# Nanobody design against a putative quinol monooxygenase from Pontibacter

Target sequence: MLYIIGIIKIQSEAIETLLALFEPLVSATRLEPGCHRYEVHRTTSDPAVFIMMEEFQSEEDFQAHSQSEHFQKFASSIQPLLAEPLQIYITQQIF

Starting nanobody, numbered sequentially along the chain: QVQLVESGGGSVQAGGSLRLSCAASGYTSSIGTIGWFRQAPGKEREGVAALTKIIGIPYYADSVKGRFTVSLDNAKNTVYLQMNSLKPEDTALYYCAAKKSRNQLEFMRGEVDYWGQGTQVTVSA

Backbone model:
């Protein structure tokens, strides 16, 4: 099981755009056979900061996700809208 | 252990283009983020572009957005920086850099694990 935490800070004026882009991404990703969890959380302290909470069966499944049409569309759409560089953590459960 | 070797630097007139290459070797499977820094004379080293492996979403410094493009050839373990519409203020020593984690924010702040030797880019008016 591969556990992923992603931190996205979007430009303030692009928040509504990002929310609209999440819908098709999340819907399609949850249909992937290797996807066990795919959630978007917004921080309570900053409405422009979003946290992705993802679980994939294997590294191969995560790579397949990153190559998917729905992910590629999302990635190309958000790239010009980022307010700061991405932070992505690949983790494993220890407790 | 990872080695980074830059190439493609040189002199060009303003408005011109250059393409930098950085060949990565050694334990390259450990690389999560790779990209470019630059240091102009008398200035601090600054992050130019970063690319997170597998994810493939690039990040650019404001000063180069729309003019520079970072890309990765996974088969060759080579990262490129395509520099278009070059300006005299782009004159700098350009470094390839790599980080084990996929944290572009830390990368752009200069928290990297491996540095290349640098390649000079000179843009004349």
């Amino acid at each position: 099981m591969l556990y992923i935490i992603g931190i996205i800070k979007i430009q303030s004026e692009a928040i509504e755009t990002l929310l609209a882009l999440f819908e098709p991404l999340v819907s399609a990703t949850r249909l992937e056979p290797g996807c066990h969890r795919y959630e978007v959380h917004r921080t309570t302290s900053d409405p422009a900061v979003f946290i992705m909470m993802e679980e994939f069966q294997s590294e191969e499944d995560f790579q397949a996700h990153s190559q998917s049409e729905h992910f590629q569309k999302f990635a190309s759409s958000i790239q010009p809208l980022l307010a700061e560089p991405l932070q992505i953590y690949i983790t494993q459960q220890i407790f | 252990q990872v080695q980074l070797v830059e190439s493609g630097g040189g002199s060009v007139q303003a408005g011109g283009s250059l393409r930098l290459s950085c060949a990565a070797s050694g334990y390259t499977s450990s690389i999560g983020t790779i990209g470019w820094f630059r240091q102009a004379p008398g200035k601090e080293r600054e992050g130019v572009a970063a690319l997170t492996k597998i994810i493939g979403i690039p990040y650019y410094a404001d000063s180069v957005k729309g003019r520079f493009t970072v890309s990765l050839d996974n088969a060759k373990n080579t990262v490129y920086l395509q520099m278009n519409s070059l300006k005299p203020e782009d004159t700098a020593l350009y470094y390839c850099a790599a980080k084990k984690s996929r944290n572009q924010l830390e990368f752009m702040r200069g928290e990297v694990d491996y540095w290349g030797q640098g390649t000079q880019v000179t843009v004349s008016a």

None of these nanobodies was made or assayed, and every structure and binding effect here is a computed prediction.

## Step 1: R102Y

With R102Y in CDR3, predicted affinity rises. The arginine lies against target I88 and shares a backbone hydrogen bond with it. Tyrosine lacks that bond in this model but touches both I88 and I90, and its ring plausibly suits these hydrophobic strand residues better than a charged side chain. This design becomes the parent.

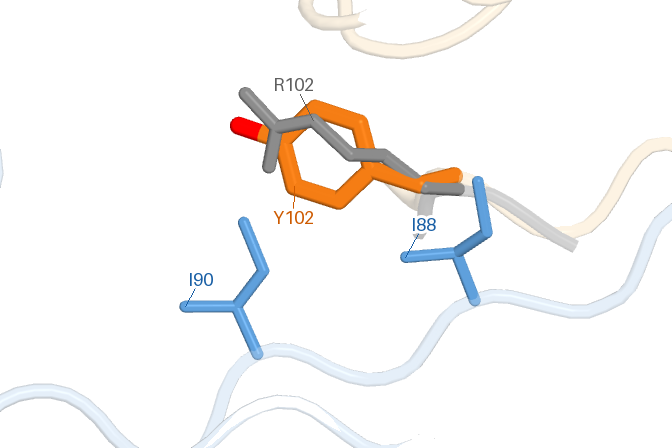
R102Y beside target I88 and I90, with the old side chain gray, the new one orange and target residues blue. Dashes in these pictures mark polar contacts in a single prediction; the text follows the consensus of the predictions, so the two can differ.

## Step 2: Y59D and L105V

Y59D in CDR2 and L105V in CDR3 together rank far worse. In the parent, Y59 covers target loop residues L82, E84 and P85, while L105 contacts P85 and Q87. The variant cannot be placed reliably on the target. Both side chains shrink, and aspartate might also repel target E84. Neither mutation is kept.

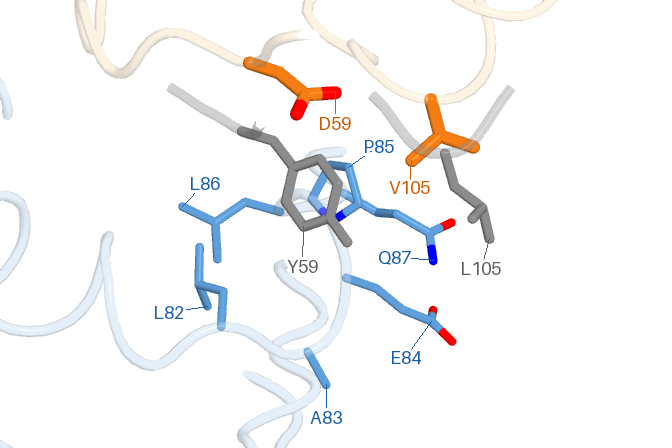
Y59D and L105V with target residues L82 through Q87.

## Step 3: I57Y and E106W

The pair I57Y and E106W is predicted to impair binding severely. Binder I57 rests against target A75, Q79 and L86, whereas E106 only grazes target Y89. No dependable binding mode emerges. Tyrosine may be too bulky for the space between helix and loop, but the tryptophan could also be responsible. The parent stays.

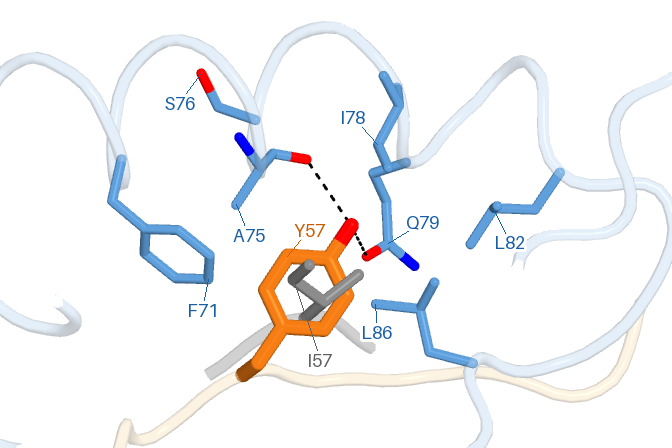
I57Y among target A75, I78, Q79 and L86.

## Step 4: I57V and N103L

Combining I57V with N103L gives a much poorer predicted binder. Valine shortens the side chain that meets target A75, Q79 and L86. Leucine cannot make the side-chain hydrogen bond that N103 offers target Y89. Either loss could matter, and the complex is too uncertain to tell them apart. Both are dropped.

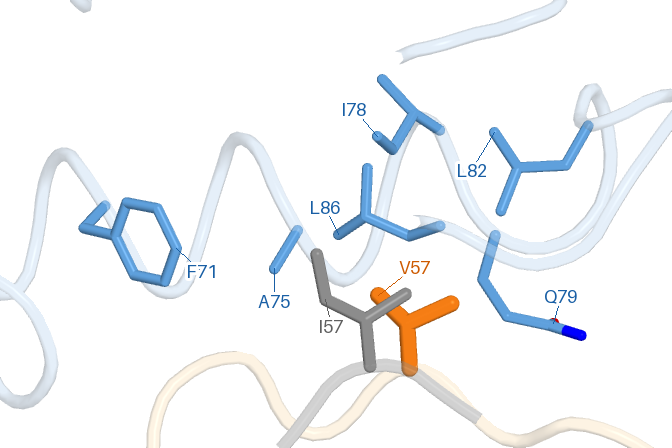
I57V near target A75, I78, Q79 and L86.

## Step 5: T52D and N103S

Predicted affinity falls sharply with T52D and N103S. Binder T52 has only a marginal contact with target I88, while N103 sits against Q87 and hydrogen-bonds to Y89. Serine is polar but may be too short to do the same, although the variant yields no trustworthy complex to check. The parent is unchanged.

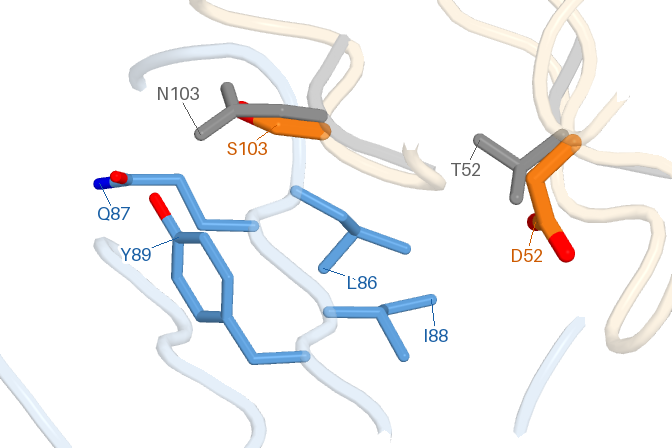
T52D and N103S alongside target L86, Q87, I88 and Y89.

## Step 6: I54L and M108W

The modelled interaction gets stronger with I54L and M108W. Binder I54 touches target F62 and I90 and makes a backbone hydrogen bond to S66, but leucine retains only F62 here. Tryptophan meets target P85 as methionine did. Aromatic rings often stack well on proline, yet the contacts alone do not explain the gain. Both mutations enter the parent.

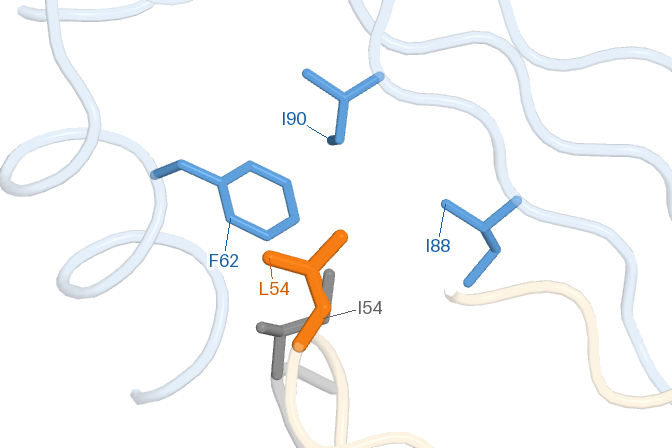
I54L with target F62, I88 and I90.

## Step 7: L54I and Y102R

Reverting two positions with L54I and Y102R ranks worse. Isoleucine regains the backbone bond to target S66 and touches Q63 as well as F62. Both residues at binder position 102 bond to the backbone of target I88 in these models, but arginine loses the I90 contact, consistent with step 1. The parent keeps L54 and Y102.

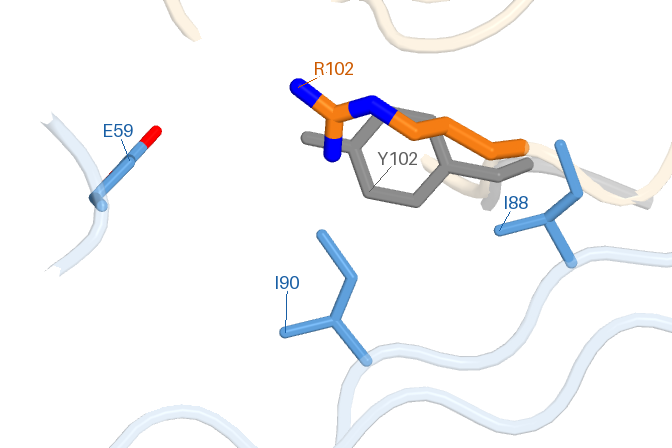
Y102R near target E59, I88 and I90.

## Step 8: I55V and Q104L

I55V with Q104L is predicted to improve binding. Valine preserves the contacts with target F62, F71 and I88. Leucine keeps target P85 and the backbone pairing with L86, but gives up glutamine's packing and additional hydrogen bond there. Binder I57 also loses target I78. These losses leave the gain unexplained, though they suggest the polar side chain is dispensable. The pair is carried forward.

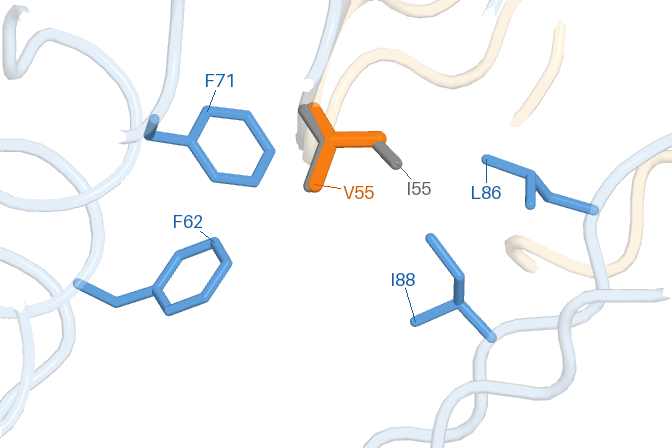
I55V among target F62, F71, L86 and I88.

## Step 9: I57T and P58E

With I57T and P58E, the modelled interaction gets much weaker. Threonine holds on to target L86 but loses A75 and Q79. Glutamate only brushes target Q79, where proline provided both packing and a backbone hydrogen bond. Binder L54 also trades target I90 for Q63 and S66. The loosened hold on the helix bearing Q79 is a likely cause, and the parent stays.

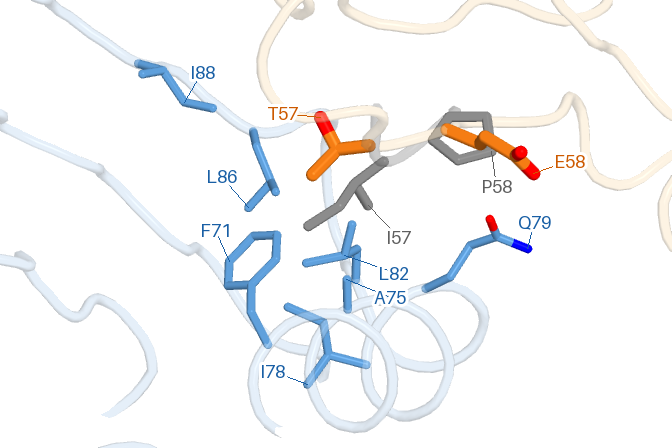
I57T and P58E beside target A75, I78, Q79 and L86.

## Step 10: T52D and K53S

The CDR2 mutations T52D and K53S make a better predicted binder. Binder position 52 still just grazes target I88, position 53 has no persistent contact before or after, and V55 loses I88. Direct contacts do not explain the result, which might reflect loop shape or charge. The presence of T52D here points to N103S as the problem in step 5, though the parents differ. Both mutations are kept.

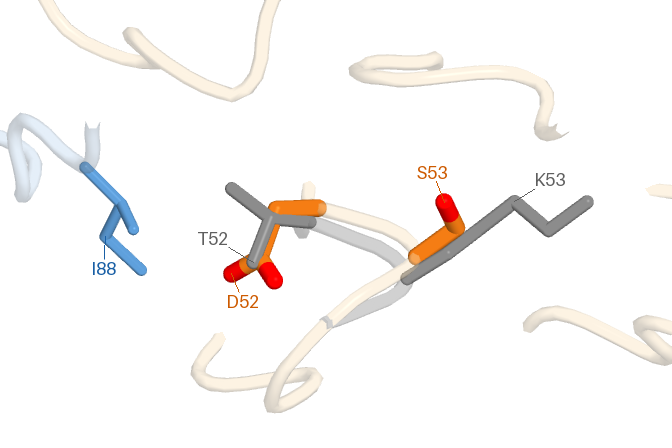
T52D and K53S with target I88.

## Step 11: L54R

L54R alone makes predicted affinity fall steeply. Arginine keeps leucine's contacts with target F62 and I90 and adds a salt bridge to target E59, while binder V55 swaps F62 for I88. The salt bridge may not repay the cost of bringing a charge into this hydrophobic patch. L54 remains in the parent.

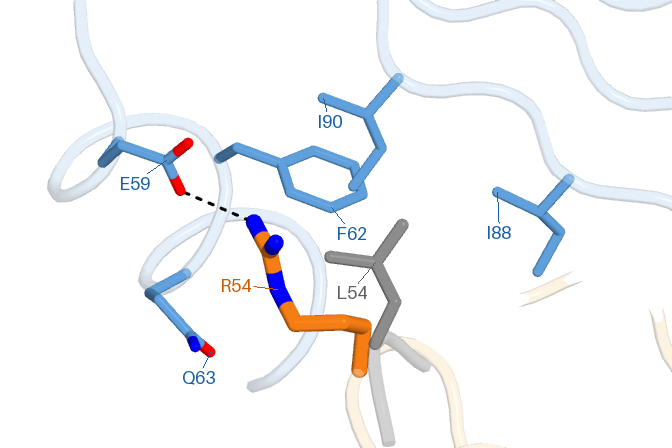
L54R with target E59, F62, Q63 and I90.

## Step 12: Y102T and N103D

Y102T and N103D give a far poorer predicted binder. Threonine hydrogen-bonds to the backbone of target I88 but lacks tyrosine's packing against I88 and I90. Aspartate keeps the bond to target Y89 and loses Q87. Binder L105 also loses its backbone pairing with target L86, suggesting that CDR3 fits the strand less well overall. Neither is adopted.

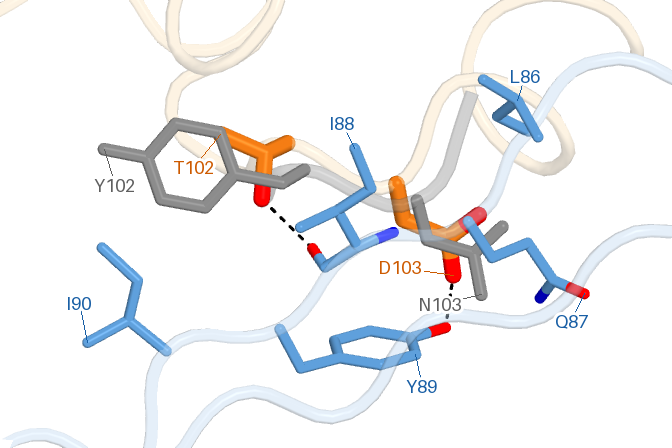
Y102T and N103D along target Q87, I88, Y89 and I90.

## Step 13: V55Y and Y59S

The variant with V55Y and Y59S ranks far worse. Y55 keeps target F62 and F71, reaches I4 and I88, and hydrogen-bonds to target E54. Serine retains only target P85, losing L82, E84 and the bond to the A83 backbone, and binder L105 no longer pairs with L86. The deeper reach apparently cannot offset the uncovered loop, or itself strains the fit. The parent stands.

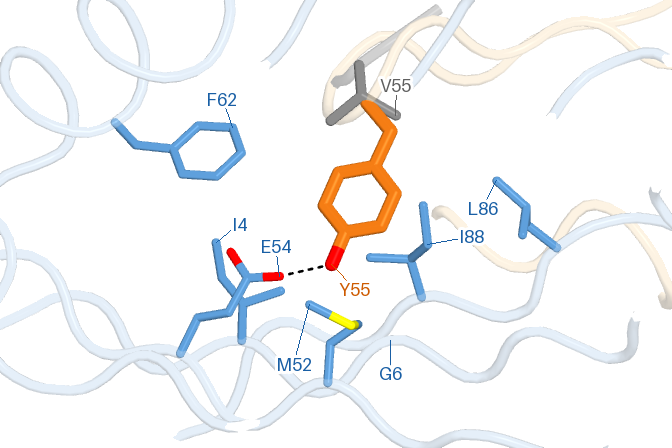
V55Y among target I4, E54, F62 and I88.

## Step 14: D52N

D52N is predicted to impair binding. Both side chains make only glancing contact with target I88, and binder V55 regains I88, so the contacts offer no explanation. Because the two residues are similar in shape, the negative charge may help indirectly. D52 is retained.

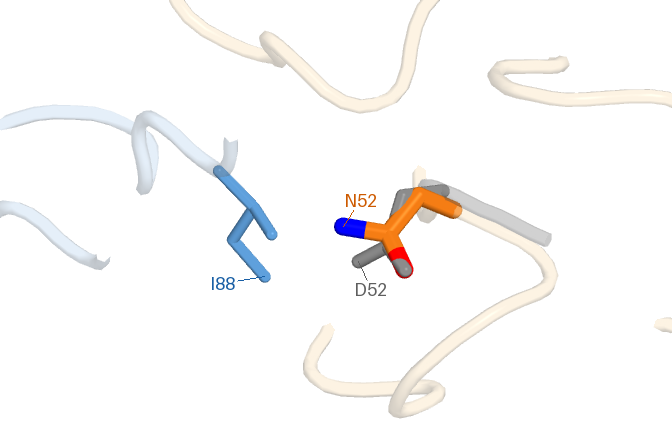
D52N next to target I88.

## Step 15: V55I and L104M

Predicted affinity falls with V55I and L104M. Isoleucine keeps target F71 and gains I88 and a backbone bond to Q72, but loses F62. Methionine reproduces leucine's contacts with target P85 and L86. Binder L54, I57 and P58 lose their packing on target I90, L86 and Q79, respectively, which hints at a shifted CDR2. Both mutations are discarded.

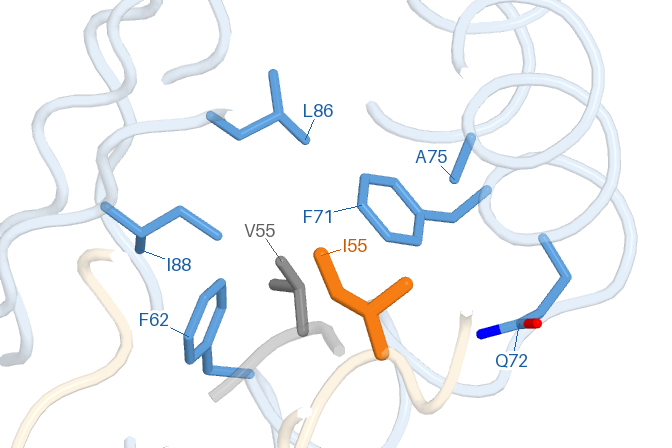
V55I with target F62, F71, Q72 and I88.

## Step 16: N103H and L104I

N103H together with L104I makes the modelled interaction far weaker. In the parent, N103 hydrogen-bonds to target Q87 and Y89, and L104 pairs with the L86 backbone. The variant has no well-defined placement. A bulkier ring or branching close to the backbone could each disturb this close fit. The parent is kept.

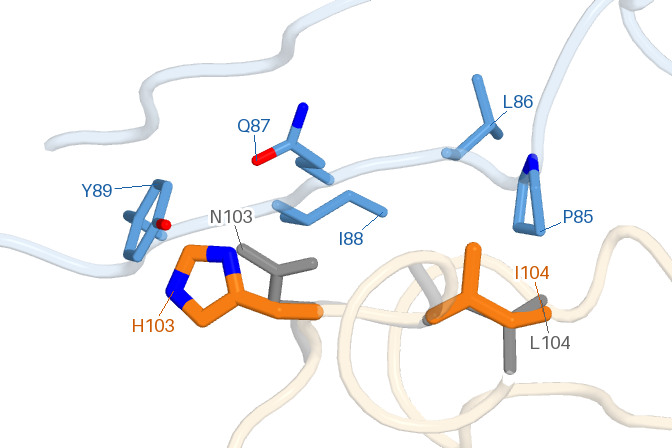
N103H and L104I laid onto the parent's pose, beside target P85 through Y89.

## Step 17: D52V and L54I

Binding is predicted to suffer greatly from D52V and L54I. Valine removes the charge at binder position 52 and still hardly meets target I88. Isoleucine keeps target F62 but exchanges I90 for a backbone bond to S66, and binder P58 loses its bond to Q79. The result agrees with steps 7 and 14 without isolating either mutation. The parent stays.

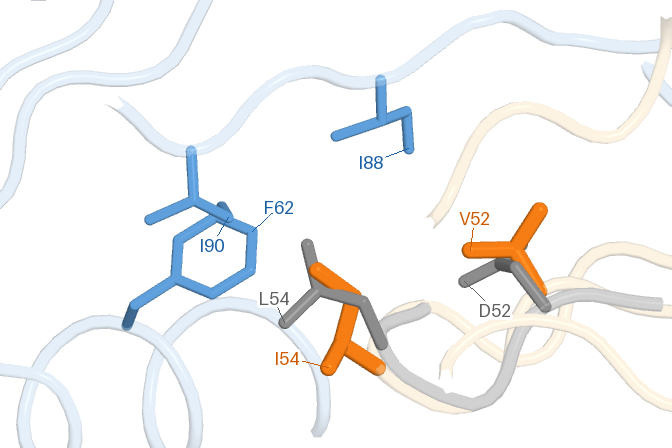
D52V and L54I near target F62, I88 and I90.

## Step 18: L104W and L105Y

L104W and L105Y rank much worse than the parent. The two leucines lie against target P85 and make backbone hydrogen bonds with L86, with L105 also reaching E84 and Q87. No credible complex is found for the variant, perhaps because two large rings prevent such a close backbone approach. The leucines remain.

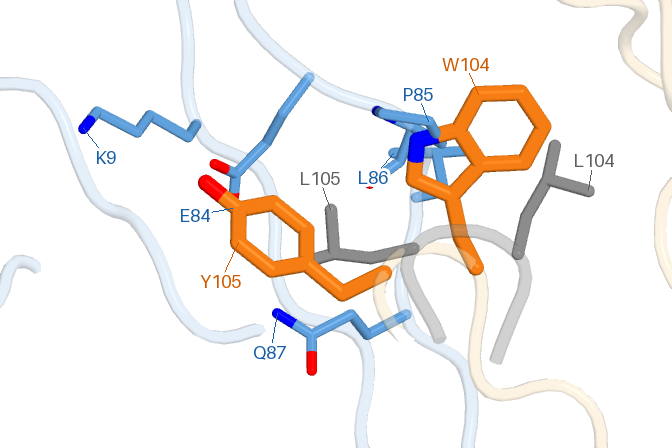
L104W and L105Y laid onto the parent's pose, beside target E84, P85, L86 and Q87.

## Step 19: L54W and P58N

With L54W and P58N, predicted affinity drops heavily. Tryptophan adds target L2, I4 and I88 to the F62 and I90 contacts. Asparagine keeps the backbone bond to target Q79, but neither it nor binder I57 packs against that residue any longer. The large ring may displace CDR2, or losing proline may loosen it. Neither mutation is kept.

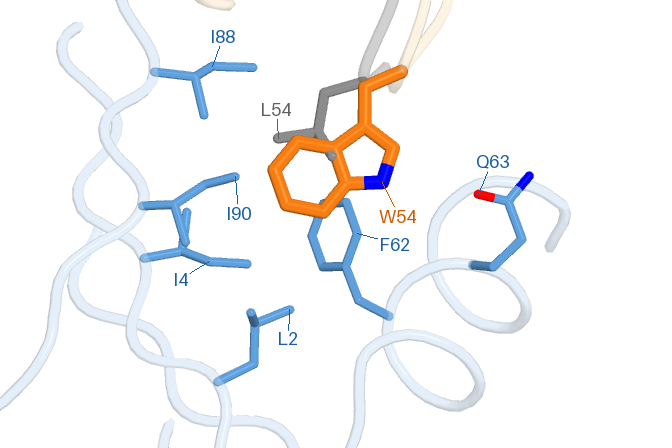
L54W among target L2, I4, F62, I88 and I90.

## The final design

The best design is the parent from step 10, carrying T52D, K53S, I54L, I55V, R102Y, Q104L and M108W. It ranks far better than the start, and its interface is predicted with confidence.

Final sequence: QVQLVESGGGSVQAGGSLRLSCAASGYTSSIGTIGWFRQAPGKEREGVAALDSLVGIPYYADSVKGRFTVSLDNAKNTVYLQMNSLKPEDTALYYCAAKKSYNLLEFWRGEVDYWGQGTQVTVSA

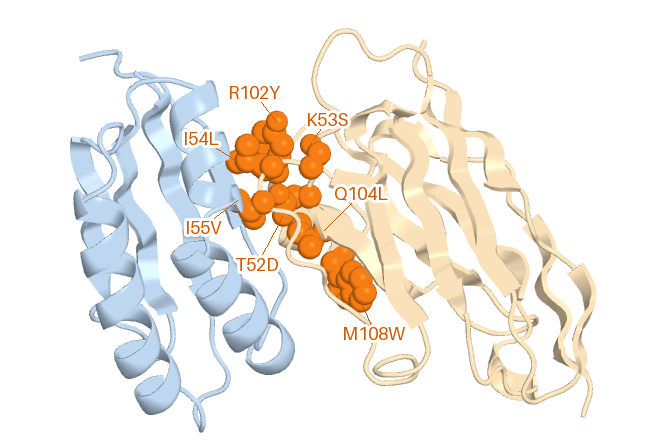
The whole final complex, with the target pale blue, the binder pale orange and side chains that differ from the start as orange spheres.

## What this target wants

In CDR2, the predictions favor moderately sized hydrophobic side chains: L54 against target F62 and I90, V55 against F62 and F71, and I57 against A75, I78, Q79 and L86. Binder P58 holds target Q79, and the Y59 ring covers the loop from L82 to P85. Aspartate is preferred at binder position 52 despite little direct contact.

In CDR3, they favor backbone pairing with target L86 and I88. Binder Y102 adds a ring over target I88 and I90, N103 supplies hydrogen bonds to Q87 and Y89, and L104, L105 and W108 gather around P85.

The models argue against arginine at binder position 54 and against replacing I57, P58, Y59, N103 or L105, although those five were only changed alongside other mutations. Variants with large rings at binder positions 54 or 55 also fare poorly despite touching more of the target, so extra contacts are no substitute for preserving the fit of both loops.